Designing a nanobody against an ACB domain-containing protein

The target is an acyl-CoA-binding (ACB) domain-containing protein from Ditrysia, and the sequence used may be a single domain of it.

Target sequence: MSDAEFQKVAEAVRNWKTRPSDNENLAMYSLYKQATIGDVNISAPGLTDVVASAKFKAWSDRKGISKDDAKKQYIDLAAQLSPKYA

Starting nanobody: QVQLQESGGGLVQPGGSLRLSCAASGSISRVYLAGWYRQTPGNQRELVATINSNGSADYADSLKGRFTISRENAENTVYLQMNSLKPEDTAIYYCKYELDSPGFYDELYWGQGTQVTVSS

Here is the predicted structure of the unmutated complex.
Amino acid sequence: MSDAEFQKVAEAVRNWKTRPSDNENLAMYSLYKQATIGDVNISAPGLTDVVASAKFKAWSDRKGISKDDAKKQYIDLAAQLSPKYA
Amino acid sequence: QVQLQESGGGLVQPGGSLRLSCAASGSISRVYLAGWYRQTPGNQRELVATINSNGSADYADSLKGRFTISRENAENTVYLQMNSLKPEDTAIYYCKYELDSPGFYDELYWGQGTQVTVSS
Repeated sequence: MSDAEFQKVAEAVRNWKTRPSDNENLAMYSLYKQATIGDVNISAPGLTDVVASAKFKAWSDRKGISKDDAKKQYIDLAAQLSPKYA
Repeated sequence: QVQLQESGGGLVQPGGSLRLSCAASGSISRVYLAGWYRQTPGNQRELVATINSNGSADYADSLKGRFTISRENAENTVYLQMNSLKPEDTAIYYCKYELDSPGFYDELYWGQGTQVTVSS
């Protein structure tokens, strides 16, 4: 899976006309982080920061997925969600 | 909010070297990832190199170890050392920063680009 295709899809997602649900956003976010950085490389945030905690947990749950697989999964999820939000 | 400025581009002969810089200004939150991309007319931007917050770097396979990405410890400046330049390296080079945000996403910022031209 080429990085160019992944980046094109990620740009399209950022320009969607309507916002996905919080859970759909977290799924996309976590795959994006796994695809670009790999396994989570930050410490858990403070418990009072609910958004940061959810982002951390979602990214952590992707641990072990290769960058290439995460790119493929991101593209597949974006295609699944595109009819609803594009 | 955050502005990125590339510098260091220019005209160079094949085999030469250039060092690109990307300086970030404004309200800089935690930087998760910084990187360099390049683009030729009519084509998509392609990845050149990334560096994450722990200093680990990744490179596009086609560069064959000719380019090195690095960052200043203050996290405000990222560099791309380009050696053994070839005509096919001619492109506009863009830096990108990915920063933490309060939403269910990270914020992405792109620089305006700097032209690198490799020609005899």

Numbering runs sequentially along each chain, without an antibody scheme. The site is mostly helical and mixes basic residues (R14, K33, K55, K67) with nonpolar and aromatic ones (L26, Y32, I37, V51). The starting binder meets it with all three CDR loops and part of the framework. Every structure and binding outcome here is predicted, not measured.

1. For the variant with L33E, E98Q and D106Y, the predicted verdict is strongly detrimental. In the starting design, our first baseline, binder L33 rests against target T36 and I37, binder E98 hydrogen-bonds to target Y32, and binder D106 forms salt bridges with target K33 and K55. The variant cannot be placed reliably, perhaps because it both charges a nonpolar contact and removes those bridges.

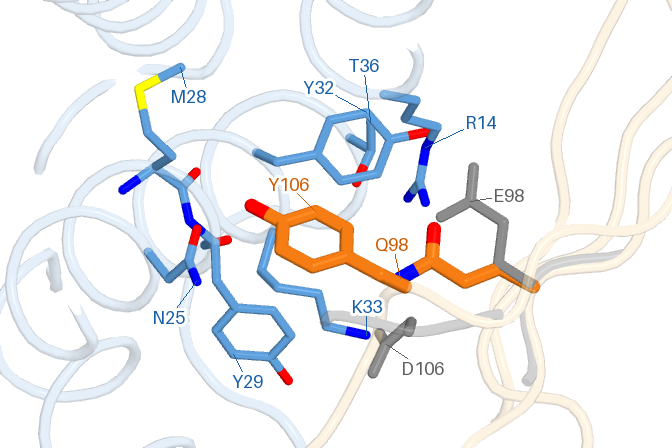
D106Y and E98Q overlaid on the baseline pose, with old side chains gray, new ones orange, and target residues, including Y32 and K33, blue. In every panel, a dashed line is a polar contact in that particular model; some don't hold up in repeat predictions, and the text doesn't count them.

2. It would seem that N52D, D58N and L108Q leave predicted affinity much lower. No dependable complex emerges. Neutralizing binder D58 presumably costs its salt bridge to target K67, and glutamine may replace leucine poorly against target R14.

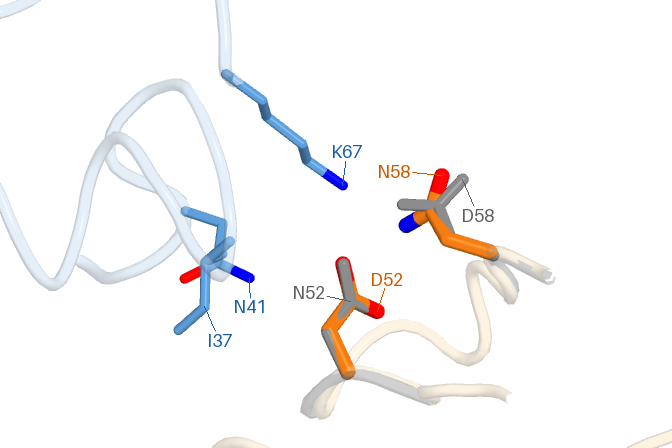
N52D and D58N on the baseline pose, near target I37, N41 and K67.

3. L33V, N52G and S101M are evaluated together, and the computed call is strongly unfavorable. With no trustworthy pose, explanations are tentative. Valine may be too short to reach target T36 and I37 as leucine does, and glycine may loosen CDR2.

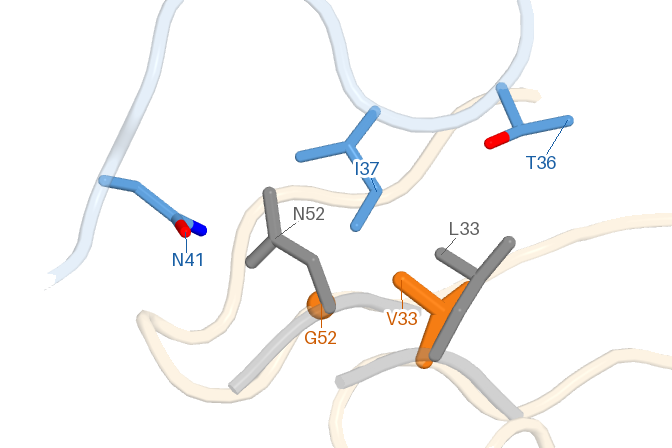
L33V and N52G on the baseline pose, near target T36, I37 and N41.

4. Combining D58H, K96D and S101L is likely a setback for predicted binding. The original residues pair with target K67, Y32 and K55 respectively, the last through a backbone hydrogen bond. The variant's placement is uncertain, but removing one charge and reversing another could upset this polar network.

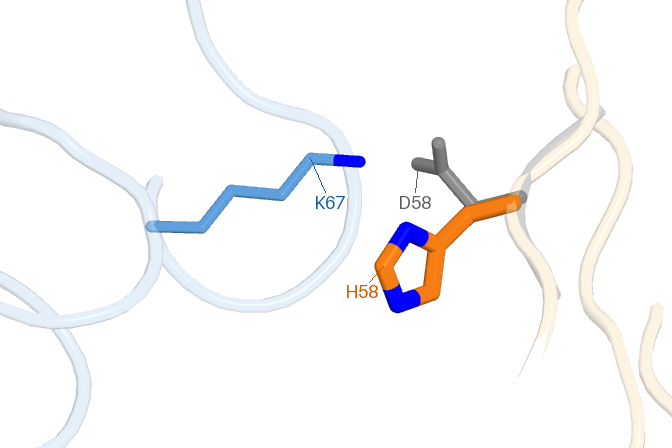
D58H on the baseline pose, beside target K67.

5. Taken as a set, R30K, Y32L and L33M appear to disfavor modelled binding. Binder Y32 lies against target I42, and binder L33 against target T36 and I37. The substitutions are chemically mild, yet no reliable pose results, and the old contacts do not say why.

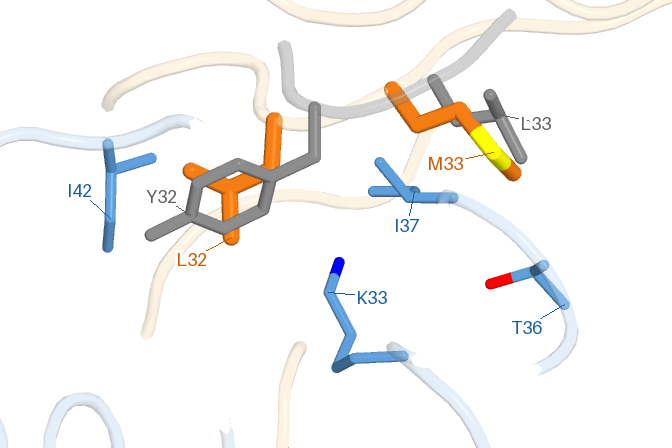
L33M and Y32L with target K33, T36, I37 and I42.

6. For N52H, S53G and N54L, the predicted verdict is detrimental. All three original residues only graze the target around N41, and the variant has no settled placement. With so little contact to lose, an altered CDR2 shape is one possible cause.

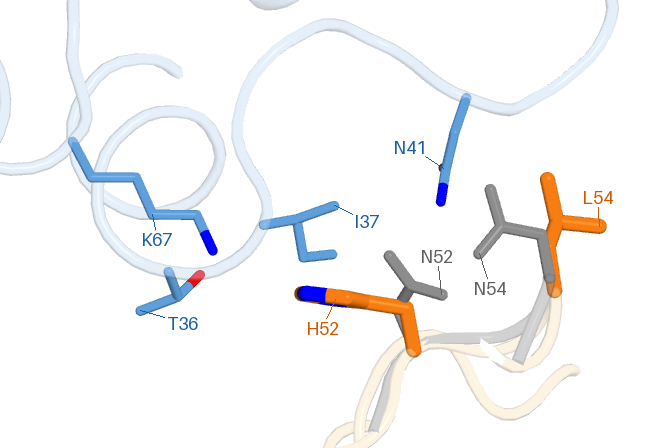
N52H and N54L on the baseline pose, near target I37 and N41.

7. S101Q and F104H would seem to leave computed affinity far lower. Binder F104 nestles among target D22, L26 and V51, a partly nonpolar patch that the smaller, more polar histidine may fill poorly. No convincing pose supports this reading, and the change at binder S101, near target K55, may contribute.

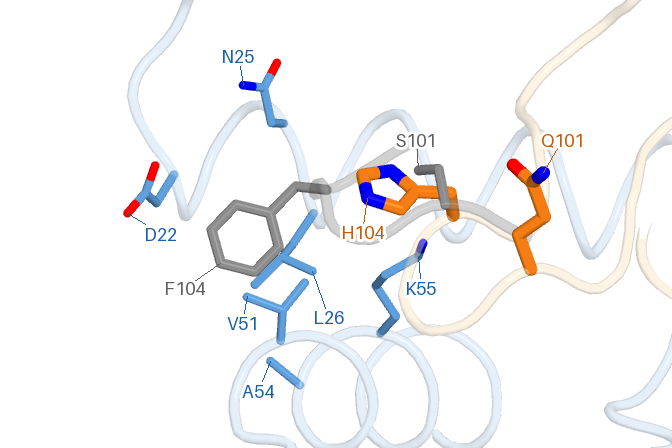
F104H and S101Q on the baseline pose, near target L26, V51 and K55.

8. Y32S, N54V and L108I are evaluated, and the predicted call is strongly favorable. Binder S32 trades tyrosine's packing against target I42 for a hydrogen bond to target K33. Binder V54 still only brushes target N41, and binder I108 stays against target R14. CDR3 also resettles: its F104 and Y105 gain contacts with target N25, and Y105 with target R14, while some contacts with target V51 and K55 go. The smaller serine may permit a better seating, though no substitution is isolated. This variant becomes the baseline.

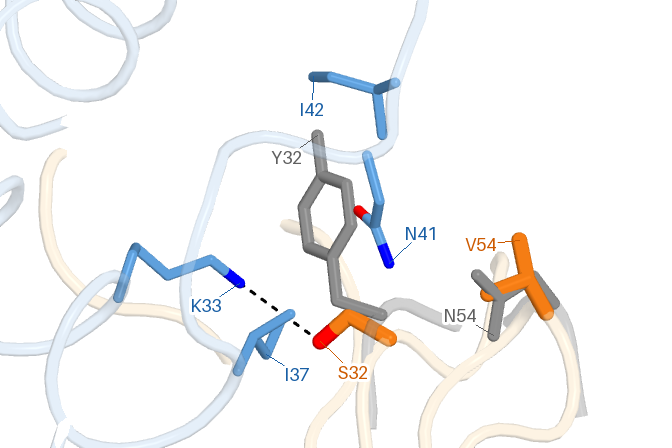
Y32S and N54V with target K33, I37, N41 and I42.

9. Adding R30W and G103D is likely a setback for modelled binding. Binder D103 keeps the backbone hydrogen bond to target K55 and gains a salt bridge to target R19. However, binder W30 finds no steady partner, and binder Y105 loses its packing against target R14. A new salt bridge does not guarantee a net gain.

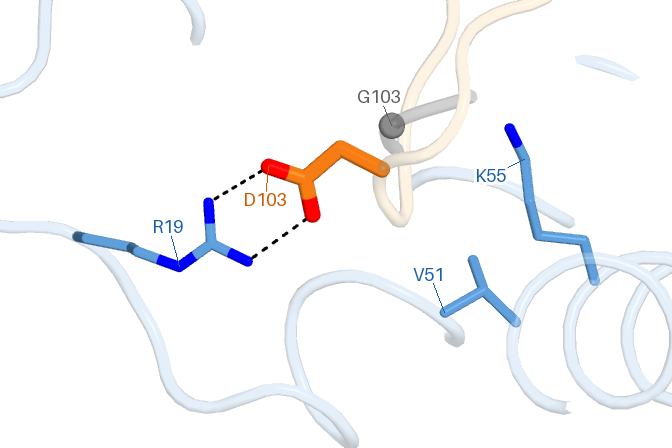
G103D with target R19, V51 and K55.

10. Taken together, G103D, D106Q and I108E appear to disfavor predicted binding strongly. The variant cannot be positioned with confidence. Glutamine cannot reproduce the salt bridge from binder D106 to target K33, and glutamate, despite its complementary charge, may pack less well than isoleucine on target R14.

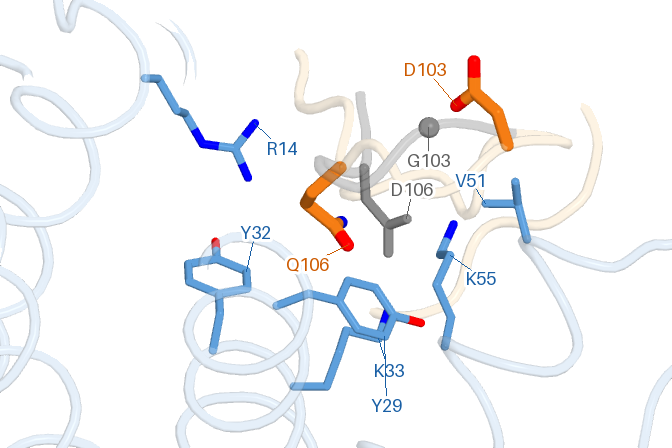
D106Q and G103D on the baseline pose, near target R14, K33 and K55.

11. For N52T with Y105Q, the computed verdict is beneficial. Binder Q105 gives up tyrosine's contacts with target V13 and N25, but stays against target R14 and now hydrogen-bonds to it. Binder T52 touches target I37 more lightly than asparagine did. An amide is a good acceptor for arginine, which may explain the gain. Both substitutions enter the baseline.

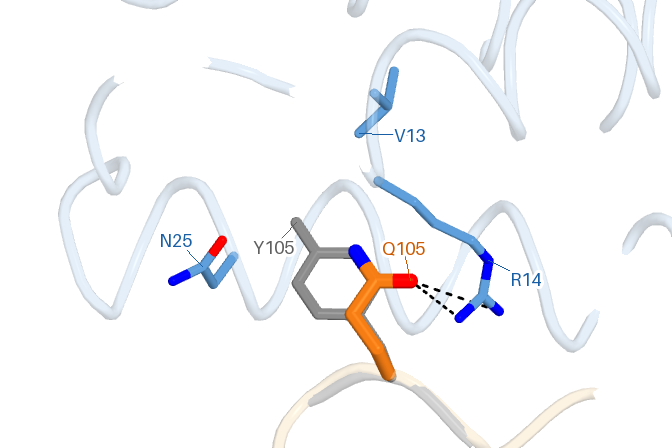
Y105Q with target V13, R14 and N25.

12. It would seem that A34V, A57T and P102S leave predicted affinity higher. Binder positions 34 and 57 make no lasting target contact before or after, and position 102 still just skims target V51 and K55. The contacts do not explain the gain. All three substitutions are carried forward.

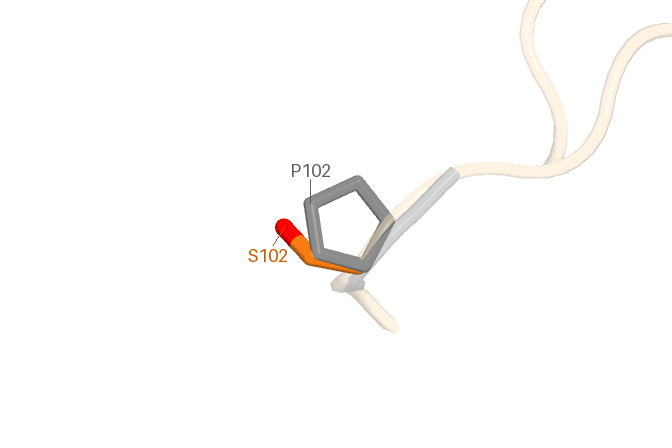
P102S, with no target residue close enough to draw.

13. R30I, D58W and G103Q are evaluated, and the modelled call is strongly unfavorable. Binder Q103 preserves the backbone bond to target K55, while binder I30 loses a faint contact with target I42. Tryptophan reduces the salt bridge with target K67 to a glancing touch, and binder Q105 loses its hydrogen bond to target R14. These two polar losses are plausible causes.

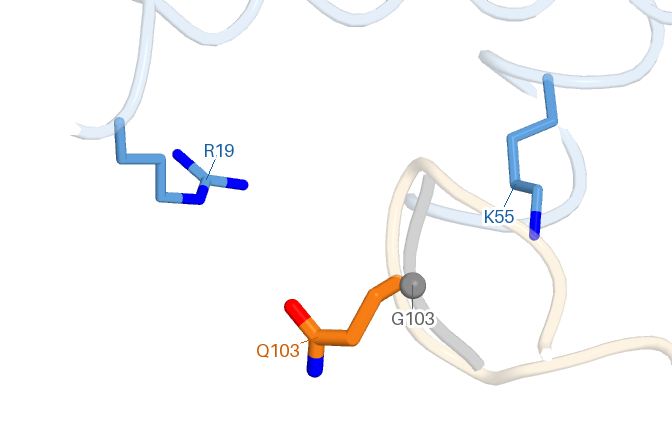
G103Q with target R19 and K55.

14. The set V54L, Q105E and D106T is likely a setback for computed affinity. Binder L54 now packs against target N41, but binder E105 disengages from target R14. Binder T106 leans on target Y32, giving up aspartate's bonds to target R14 and K33. Binder D100 takes over the K33 bridge, apparently without making up the difference.

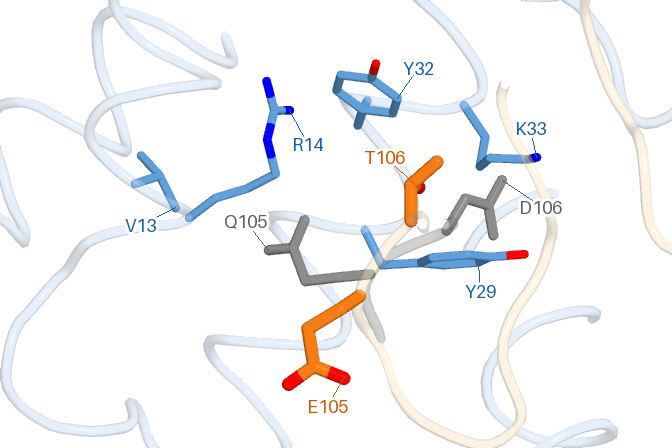
D106T and Q105E with target R14, Y32 and K33.

15. Taken as a pair, D100E and E107K appear neutral for predicted binding. Binder position 100 swaps a marginal contact with target K33 for one with target I42, and position 107 has no steady partner either way. Their peripheral placement probably explains why even a charge reversal is tolerated. The baseline is unchanged.

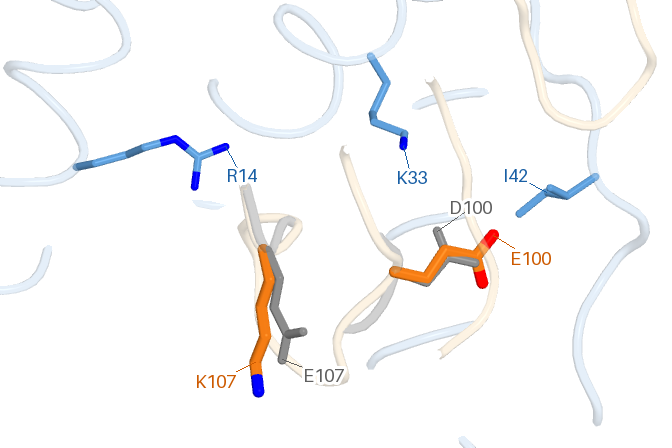
D100E and E107K with target R14, K33 and I42.

16. For T52L, F104I and I108Y, the predicted verdict is strongly detrimental. Binder L52 settles on target I37 as binder L33 loses that contact. Binder I104 keeps target N25 and L26 and adds D22, but no longer reaches V51 or K55. Binder Y108 touches target Y32 and makes a backbone hydrogen bond to target R14, while binder Q105 loses its own bond there. New salt bridges to target K33 and K55 seemingly cannot offset the disturbed packing.

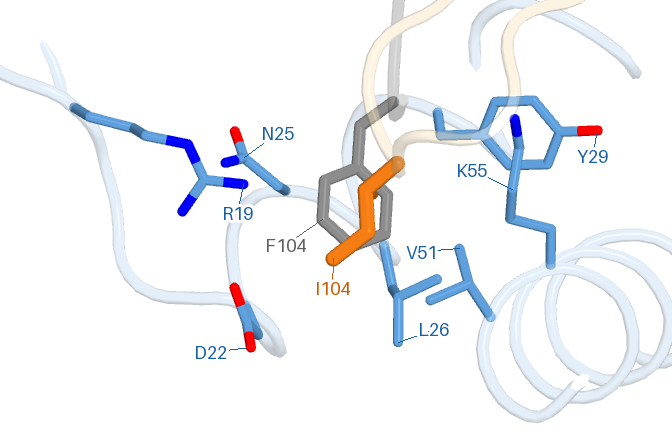
F104I with target D22, N25, L26, V51 and K55.

17. L33E, K96T and E107Q would seem to leave expected affinity much lower. No credible pose is found. As in variant 1, glutamate replaces the leucine facing target T36 and I37, and threonine is probably too short to keep the hydrogen bond from binder K96 to target Q7.

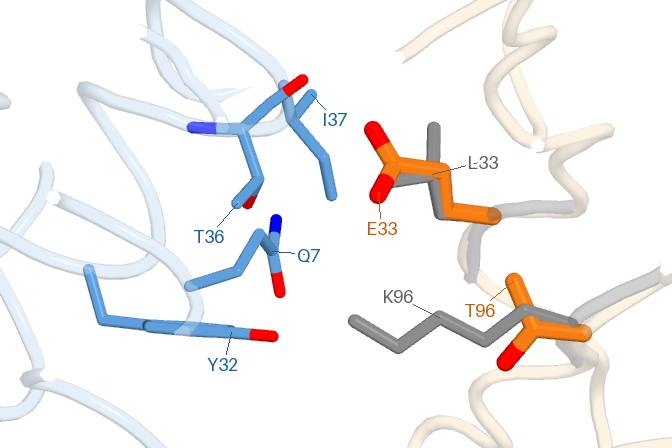
L33E and K96T on the baseline pose, near target Q7, T36 and I37.

The best design is variant 12, predicted to bind far better than the start. It carries Y32S, A34V, N52T, N54V, A57T, P102S, Y105Q and L108I.

Final sequence: QVQLQESGGGLVQPGGSLRLSCAASGSISRVSLVGWYRQTPGNQRELVATITSVGSTDYADSLKGRFTISRENAENTVYLQMNSLKPEDTAIYYCKYELDSSGFQDEIYWGQGTQVTVSS

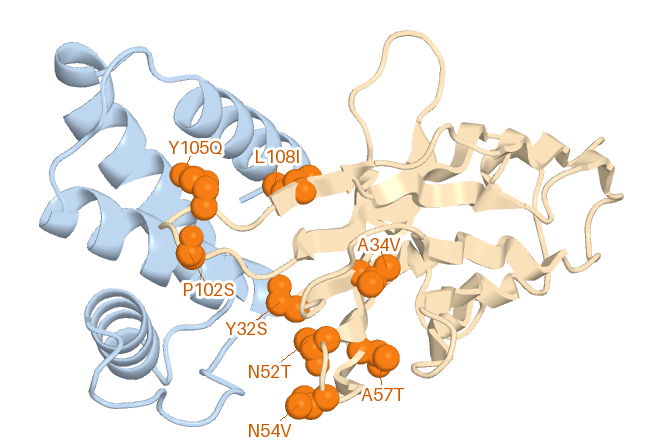
The final complex, with the target pale blue, the binder pale orange, and side chains that differ from the start as orange spheres.

The predictions favor a binder that combines fitted nonpolar side chains with well-placed acids. Leucine at binder position 33 covers target T36 and I37, and phenylalanine at 104 spans target N25, L26, V51 and K55. Aspartates at binder positions 58 and 106 pair with target K67 and K33. The favored combinations also put a small polar serine at 32, toward target K33, and glutamine at 105 and isoleucine at 108, against target R14. In support, binder Y37 and K96 hydrogen-bond to target Q7, binder E98 to target Y32, and binder S101 and G103 make backbone hydrogen bonds with target K55.

The predictions argue against replacing binder L33 or F104, even with other nonpolar residues, removing either aspartate, or giving up contact with target R14 for a salt bridge elsewhere. Because every variant changes several residues, each of these preferences remains an inference.